Editing a nanobody against a MafI family immunity protein

The starting design is a 115-residue nanobody that sits on a mostly helical surface of its target, a MafI family immunity protein from Bacillota. All structures and binding changes here are computed predictions, not experimental observations.

Target sequence: MNMDIILDIAKRIKLPTKDIELIGEYLEYREWGIAFEVLCSAIEYDKIQISLVDYSEIKQIGEYMEMDKELWEVFKI

Starting nanobody: EVQLVESGGGLVQAGESLRLSCAASGSIEGIPVWGWYRQPPGKQREGVAAISGSGYTAYAESVKGRFAISKANAKNTVYLQMNSLRPEDTAVYYCKVHSRTGDYWGQGTQVTVSS

The two are predicted to dock like this:
């Protein structure tokens, strides 16, 4: 799985520039977990409306990395 | 507004250890990411270590195995344990927090490692 998809999702759902920059920084260092947590935390706290496709992709990433499902399960649309 | 205050810097001999602290005042919105950065003399500021709200950590290759980042959520404080210090670690060390309201930086603390 290509983890650049985390940055692609962040840009597509229009996260604030500071979040996109931080995500890019950690993807560059191959720190995918921190990048993913930034994405999920921003969606939750800013209450960003996301599509079913975006949710499915985020879920797939989180399951692939075996991360805490509470990071994305709070988004249900 | 969040204010960050670093402490724990100083002058030490090569091979010794230091522990830096960074305490936040004010409310941090959301789940933060904390980072330590450093600016060596005459060089650009560079990332050293980071810790996410969930506890994921990251380190620059030059410090892996020697430095450890940790946090105390109840105190809104992040730490950097720096072991086996080298003259190349000499820099001003900065704390940064990434929050929902933006990025906040401390004023920096000098670490000087003599041979």
């Amino acid at each position: 799985m290509n983890m650049d998809i985390i940055l692609d999702i962040a840009k597509r759902i229009k996260l604030p520039t500071k979040d996109i920059e931080l995500i890019g920084e950690y993807l560059e260092y191959r720190e995918w977990g921190i990048a993913f947590e930034v994405l999920c935390s921003a969606i939750e706290y800013d209450k960003i409306q996301i599509s079913l496709v975006d949710y499915s992709e985020i879920k797939q990433i989180g399951e692939y990395m075996e991360m805490d499902k509470e990071l994305w399960e709070v988004f249900k649309i | 507004e969040v204010q960050l205050v670093e402490s724990g810097g100083g002058l030490v001999q090569a091979g010794e250890s230091l522990r830096l602290s960074c305490a936040a005042s004010g409310s941090i919105e959301g789940i933060p990411v904390w980072g330590w950065y450093r600016q060596p003399p005459g060089k650009q500021r560079e990332g050293v270590a980071a810790i996410s709200g969930s506890g994921y950590t990251a380190y620059a290759e030059s410090v892996k195995g020697r430095f450890a980042i940790s946090k105390a959520n109840a105190k809104n404080t992040v730490y950097l344990q720096m072991n086996s210090l080298r003259p190349e670690d000499t820099a001003v060390y900065y704390c940064k927090v990434h929050s929902r309201t933006g990025d906040y930086w401390g004023q920096g603390t000098q670490v000087t490692v003599s041979s």

Numbering is sequential along each chain. In the binder's CDR1, Ile31 rests against target Ser41, and Val33 against target Leu22, Tyr26 and Ile34. Framework Tyr37 hydrogen-bonds to target Glu25. In CDR2, Ser52, Gly53 and Ser54 hydrogen-bond to target Glu37, while Ala50, Tyr56 and Ala58 meet target Tyr26, Met67 and Glu31, respectively. CDR3 brings His98 and Arg100 to the area around target Asp19.

Step 1. With valine in place of His98, predicted affinity turns out lower. The histidine lies against target Lys18, Asp19 and Leu22 and hydrogen-bonds to that aspartate. Valine's side chain cannot make such a bond, which may explain the loss, though the variant cannot be placed reliably.

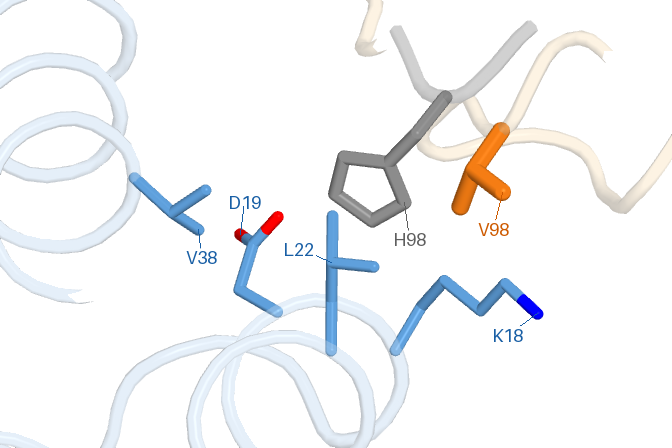
Valine (orange) in place of His98 (gray), with target Lys18, Asp19, Leu22 and Val38 in blue. Only one of the repeated predictions is pictured each time, with dashes for its possible hydrogen bonds; the text counts only contacts that most of the models share.

Step 2. For leucine in place of Arg100, the computed call is strongly unfavorable. Arginine forms salt bridges with target Asp19 and Asp46 and leans on target Ala42 and Tyr45. Leucine offers those acids no polar partner, and its own binding geometry is uncertain.

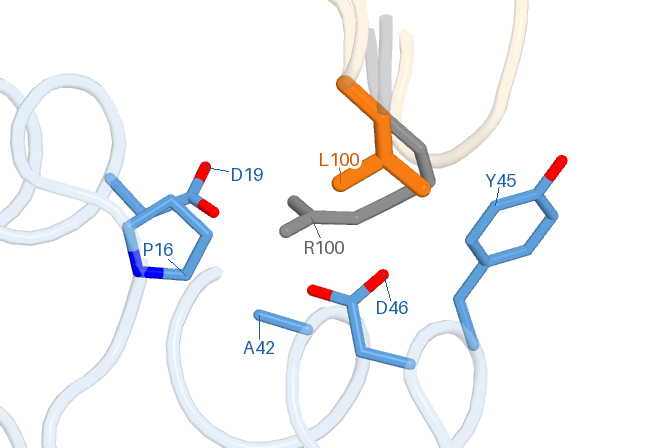
Leucine in place of Arg100, with target Asp19, Tyr45 and Asp46.

Step 3. Once tryptophan is introduced in place of Ala58, the nanobody is predicted to become a much tighter binder. Alanine reaches only target Glu31, whereas the indole also meets target Tyr26 and Tyr29. Covering those aromatic side chains probably supplies the gain. This variant becomes the current lead.

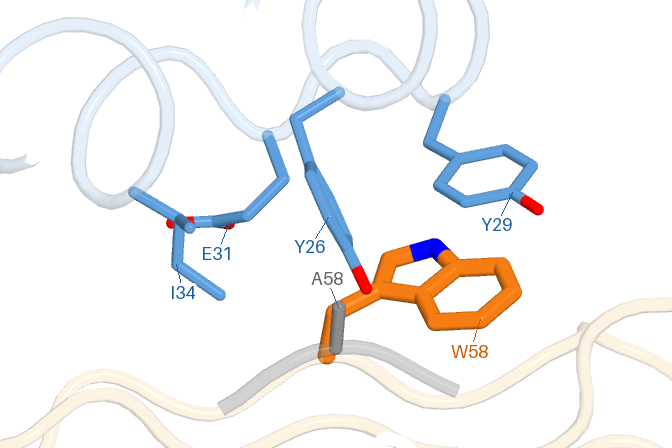
Tryptophan in place of Ala58, with target Tyr26, Tyr29 and Glu31.

Step 4. With tyrosine in place of Lys96, modelled engagement wanes sharply. Lysine only grazes target Leu22 and Glu25, and tyrosine grazes just the leucine. Losing a positive charge near the glutamate may matter, but such faint contacts hardly explain the drop.

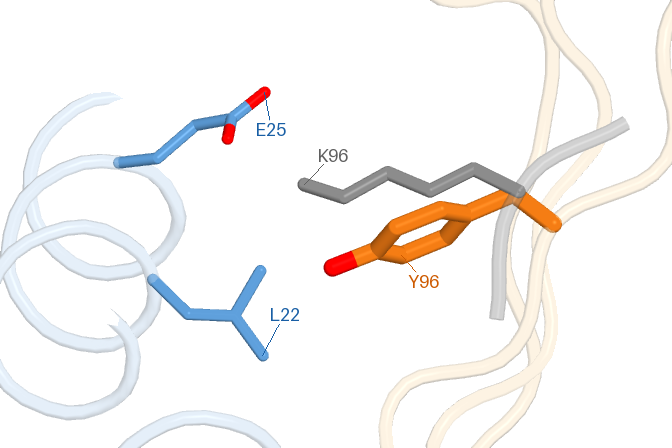
Tyrosine in place of Lys96, with target Leu22 and Glu25.

Step 5. With serine in place of Gly102, the binder is expected to hold less tightly. Glycine brushes target Lys18, while serine makes no lasting contact. Elsewhere, binder Gly30 and Pro32 gain contacts around target Ser41, but binder Ile31, Trp58 and Arg100 lose theirs with target Ser41, Tyr26 and Asp19, respectively. Glycine may permit a loop shape that serine disturbs.

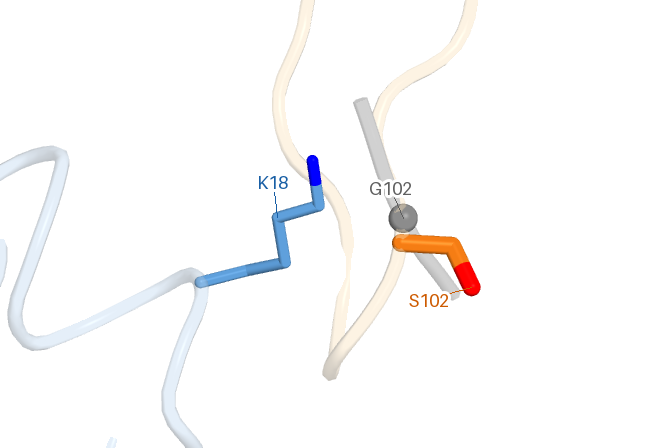
Serine in place of Gly102, with target Lys18.

Step 6. With threonine in place of Arg100, computed affinity comes out far lower. Threonine still touches target Tyr45 and removes a positive charge close to target Lys18, but gives up the salt bridges and the contact with target Ala42. Binder Ile31 also leaves target Ser41. Any relief of repulsion seems too small to compensate.

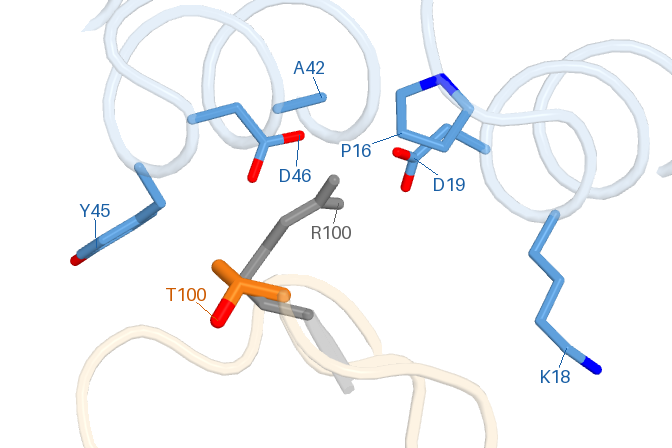
Threonine in place of Arg100, with target Lys18, Asp19, Tyr45 and Asp46.

Step 7. For asparagine in place of Ser52, the predicted effect is very unfavorable. Both hydrogen-bond to target Glu37. Asparagine also presses against that residue and target Ile34, and binder Tyr56 picks up target Glu31 and Gly33. These added contacts don't explain the loss, though a larger residue might strain this turn.

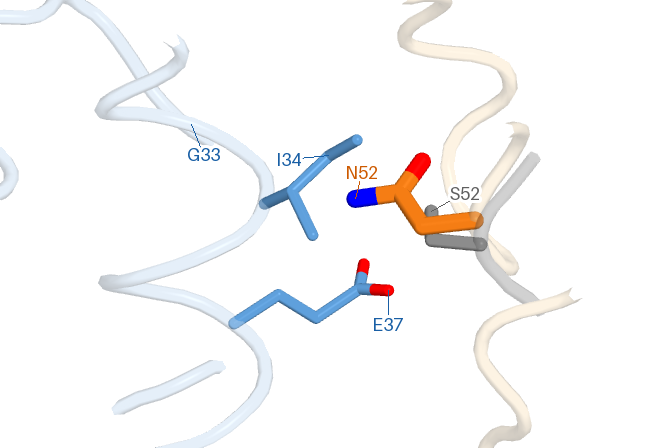
Asparagine in place of Ser52, with target Gly33, Ile34 and Glu37.

Step 8. Once asparagine stands in place of Arg100, the binder is predicted to be neither appreciably tighter nor weaker. The salt bridges go, but asparagine stays against target Tyr45, hydrogen-bonds to target Ser41 and makes a backbone hydrogen bond with target Lys18. The new bonds plausibly offset the loss. The current lead keeps arginine.

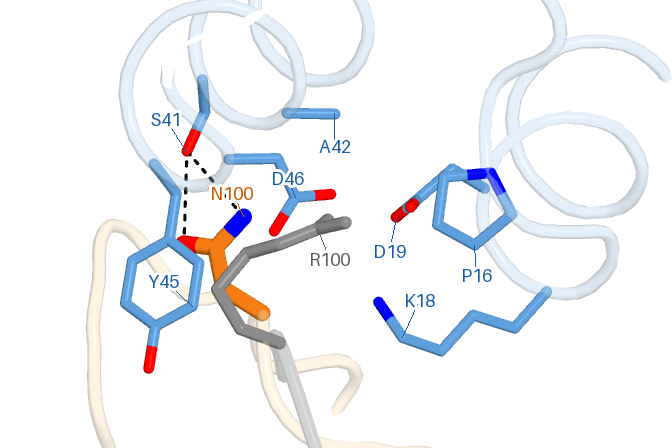
Asparagine in place of Arg100, with target Lys18, Ser41 and Tyr45.

Step 9. With valine in place of Arg100, computed engagement weakens. Valine also trades the salt bridges for a backbone bond with target Lys18, and it touches target Ser41 and Tyr45, while binder Ile31 loses that serine. Unlike asparagine, its side chain cannot hydrogen-bond, which may account for the difference.

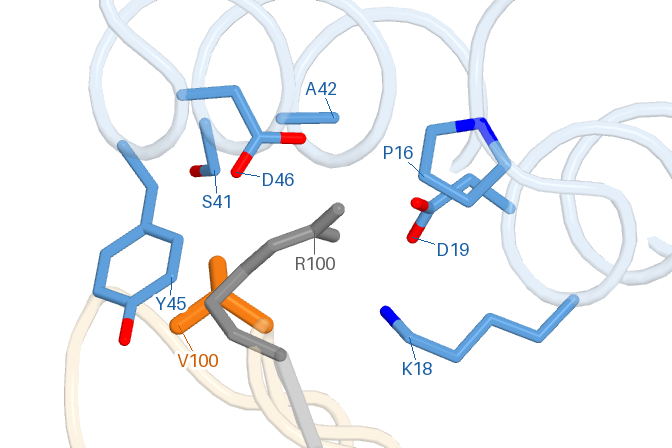
Valine in place of Arg100, with target Lys18, Ser41 and Tyr45.

Step 10. With threonine in place of Ile31, the binder is predicted to grip more tightly. Isoleucine lies against target Glu37 and Ser41, whereas threonine hydrogen-bonds to the serine. A small hydroxyl-bearing residue likely suits this polar stretch of helix better than a hydrocarbon. Thr31 joins Trp58 in the current lead.

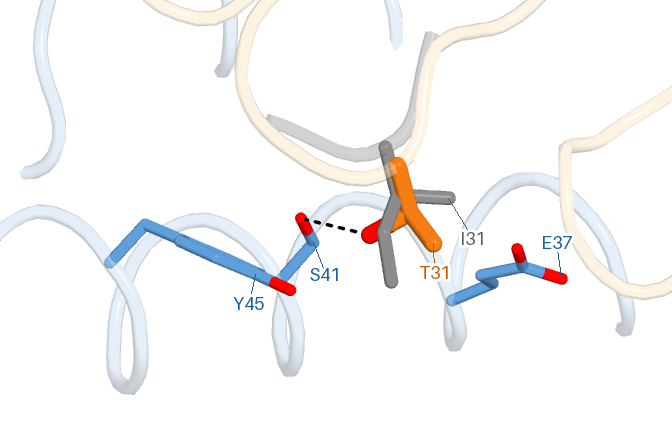
Threonine in place of Ile31, with target Glu37, Ser41 and Tyr45.

Step 11. With tyrosine in place of Ala50, expected affinity ends up much lower. Alanine's methyl group already touches target Tyr26, so a phenol ring may have too little room. No dependable bound arrangement emerges to confirm that.

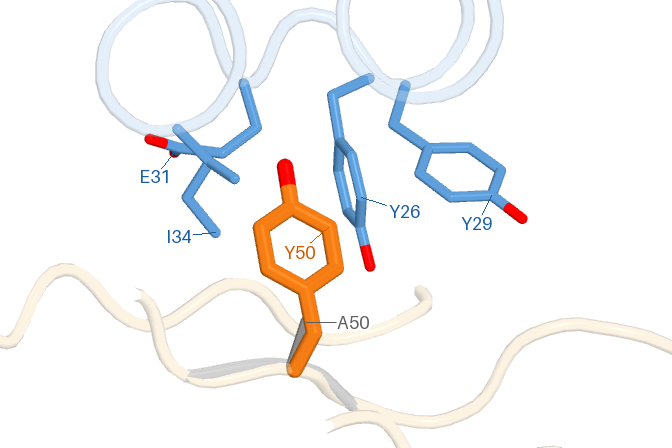
Tyrosine in place of Ala50, overlaid on the earlier design's pose, with target Tyr26, Tyr29, Glu31 and Ile34.

Step 12. For glutamine in place of Arg100, the modelled verdict is unfavorable. Glutamine loses the salt bridges, keeps target Tyr45 and forms the backbone bond with target Lys18, while binder Glu29 gains a hydrogen bond to that tyrosine. Asparagine's bond to target Ser41 is absent, suggesting that the amide's exact reach matters.

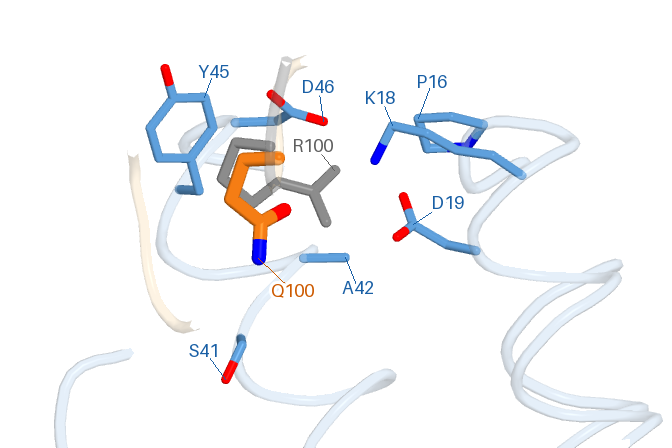
Glutamine in place of Arg100, with target Lys18, Ser41 and Tyr45.

Step 13. Once proline goes in place of Ala50, the nanobody is computed to be a far weaker binder. Proline keeps target Tyr26 and adds target Ile34, and binder Glu29 bonds to target Tyr45. However, binder Trp58 loses target Tyr26, so the rigid ring may distort the strand or displace the tryptophan.

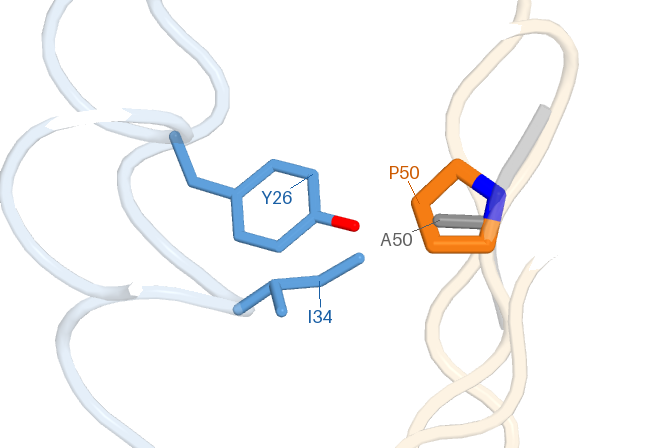
Proline in place of Ala50, with target Tyr26 and Ile34.

Step 14. With glycine in place of Ala50, predicted engagement intensifies. Removing the methyl leaves only a glancing contact with target Tyr26, while binder Ser52 now settles against target Ile34. The extra room perhaps lets CDR2 seat better. The current lead now carries Thr31, Gly50 and Trp58.

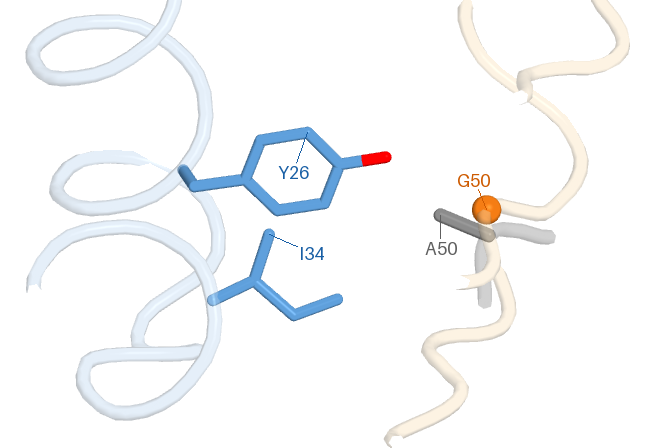
Glycine in place of Ala50, with target Tyr26 and Ile34.

Step 15. With leucine in place of Gly50, the binder is expected to hold much less tightly. Where glycine just skims target Tyr26, a branched side chain probably crowds the interface, although this variant's placement is unresolved.

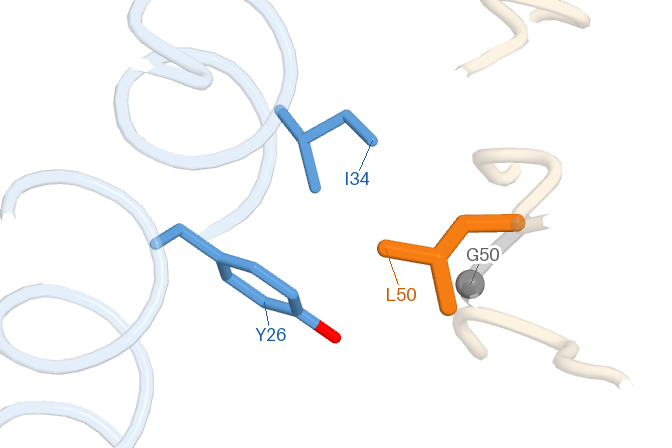
Leucine in place of Gly50, with target Tyr26 and Ile34.

Step 16. With glutamine in place of His98, modelled affinity turns out far lower. No trustworthy complex is available to inspect. Since glutamine can hydrogen-bond too, histidine's value may also lie in how its ring fits against target Lys18, Asp19 and Leu22.

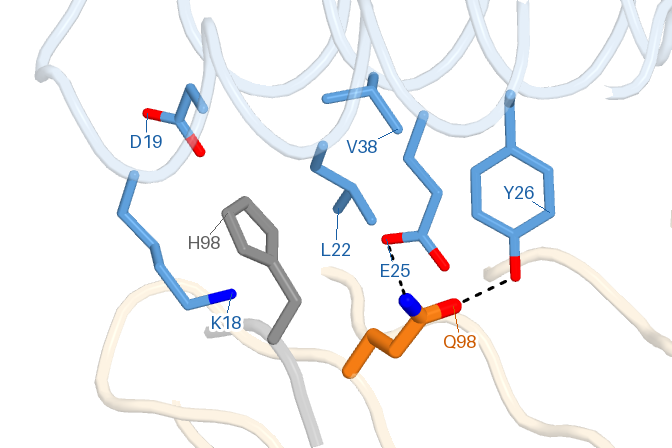
Glutamine in place of His98, with target Lys18, Asp19 and Leu22.

Step 17. For phenylalanine in place of Gly50, the computed call is heavily unfavorable. The ring meets target Tyr26, which glycine hardly reaches, and target Tyr29. Binder Thr31, Val33 and Gly47 gain contacts too, but binder Val33, Tyr37 and Trp58 lose their packing against target Leu22, Glu25 and Tyr26, respectively. Bulk here seems to pry the neighbors out of position.

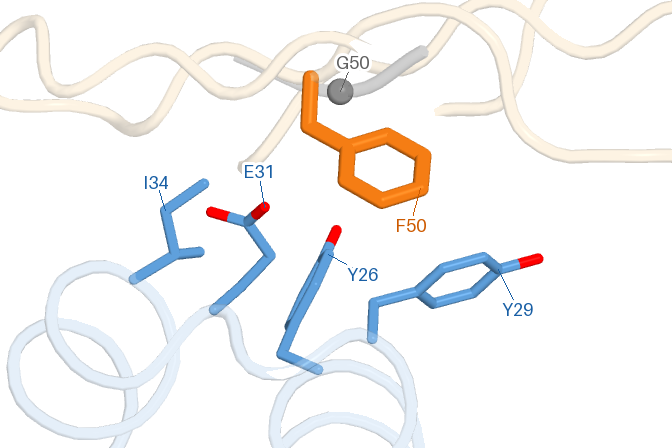
Phenylalanine in place of Gly50, with target Tyr26, Tyr29, Glu31 and Ile34.

Step 18. Once phenylalanine sits in place of Tyr56, predicted binding stays about the same. Either ring rests on target Ile34 and Met67, so the hydroxyl apparently adds little. The current lead retains tyrosine.

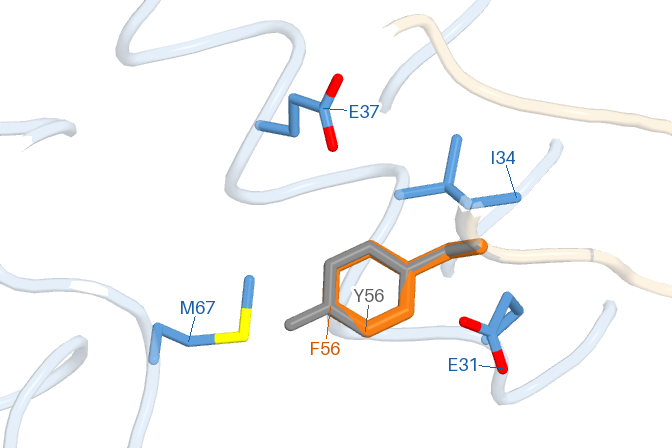
Phenylalanine in place of Tyr56, with target Ile34 and Met67.

Step 19. With proline in place of Val33, expected engagement falls steeply. Valine nestles against target Leu22 and Ile34, a natural hydrophobic match. Proline removes a backbone NH and may bend CDR1 away, but how this variant would sit is unclear.

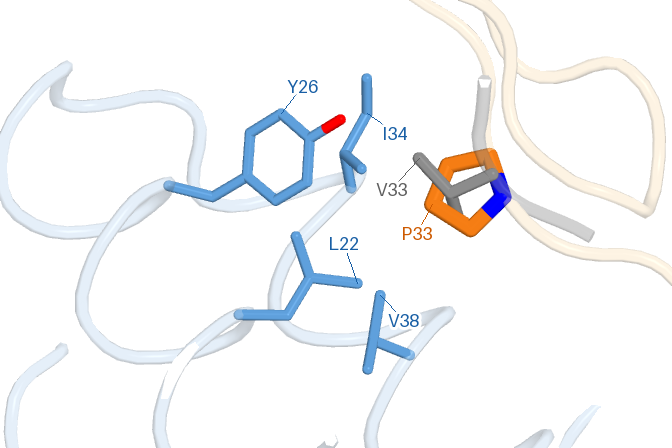
Proline in place of Val33, with target Leu22, Tyr26, Ile34 and Val38.

The best design overall has threonine in place of Ile31, glycine in place of Ala50 and tryptophan in place of Ala58. It is predicted to bind far better than the starting design, with a confidently modelled interface.

Final nanobody: EVQLVESGGGLVQAGESLRLSCAASGSIEGTPVWGWYRQPPGKQREGVAGISGSGYTWYAESVKGRFAISKANAKNTVYLQMNSLRPEDTAVYYCKVHSRTGDYWGQGTQVTVSS

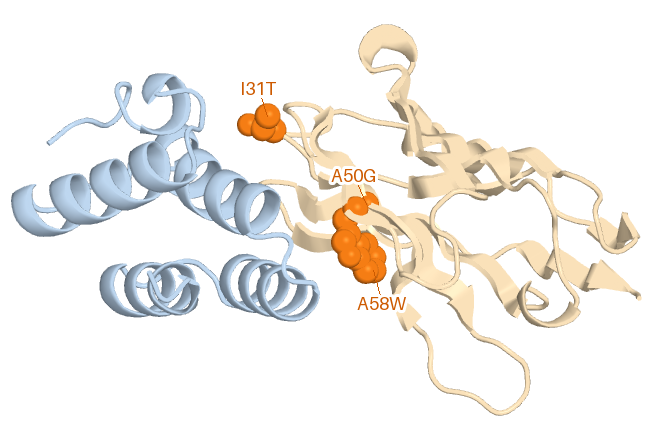
The whole final complex, with the target pale blue, the binder pale orange and the changed side chains as orange spheres.

Against this target, the predictions favor a large aromatic at binder position 58, covering target Tyr26 and Tyr29, with glycine at binder position 50. They prefer threonine to isoleucine at binder position 31, although its bond to target Ser41 does not persist in the final complex. They also favor keeping the binder's Val33 on the hydrophobic patch, an aromatic ring at 56, and the small residues at 52 to 54 that hydrogen-bond to target Glu37.

In CDR3, the predictions favor Lys96, His98 and Gly102, plus Arg100 facing the target's aspartates, with asparagine the only tested substitute that matches the arginine. They argue against bulk at binder position 50, proline at 33 or 50, and hydrophobic residues at 100. Extra contacts alone are a poor guide to predicted binding here, especially when they come at the cost of binder Trp58's hold on target Tyr26.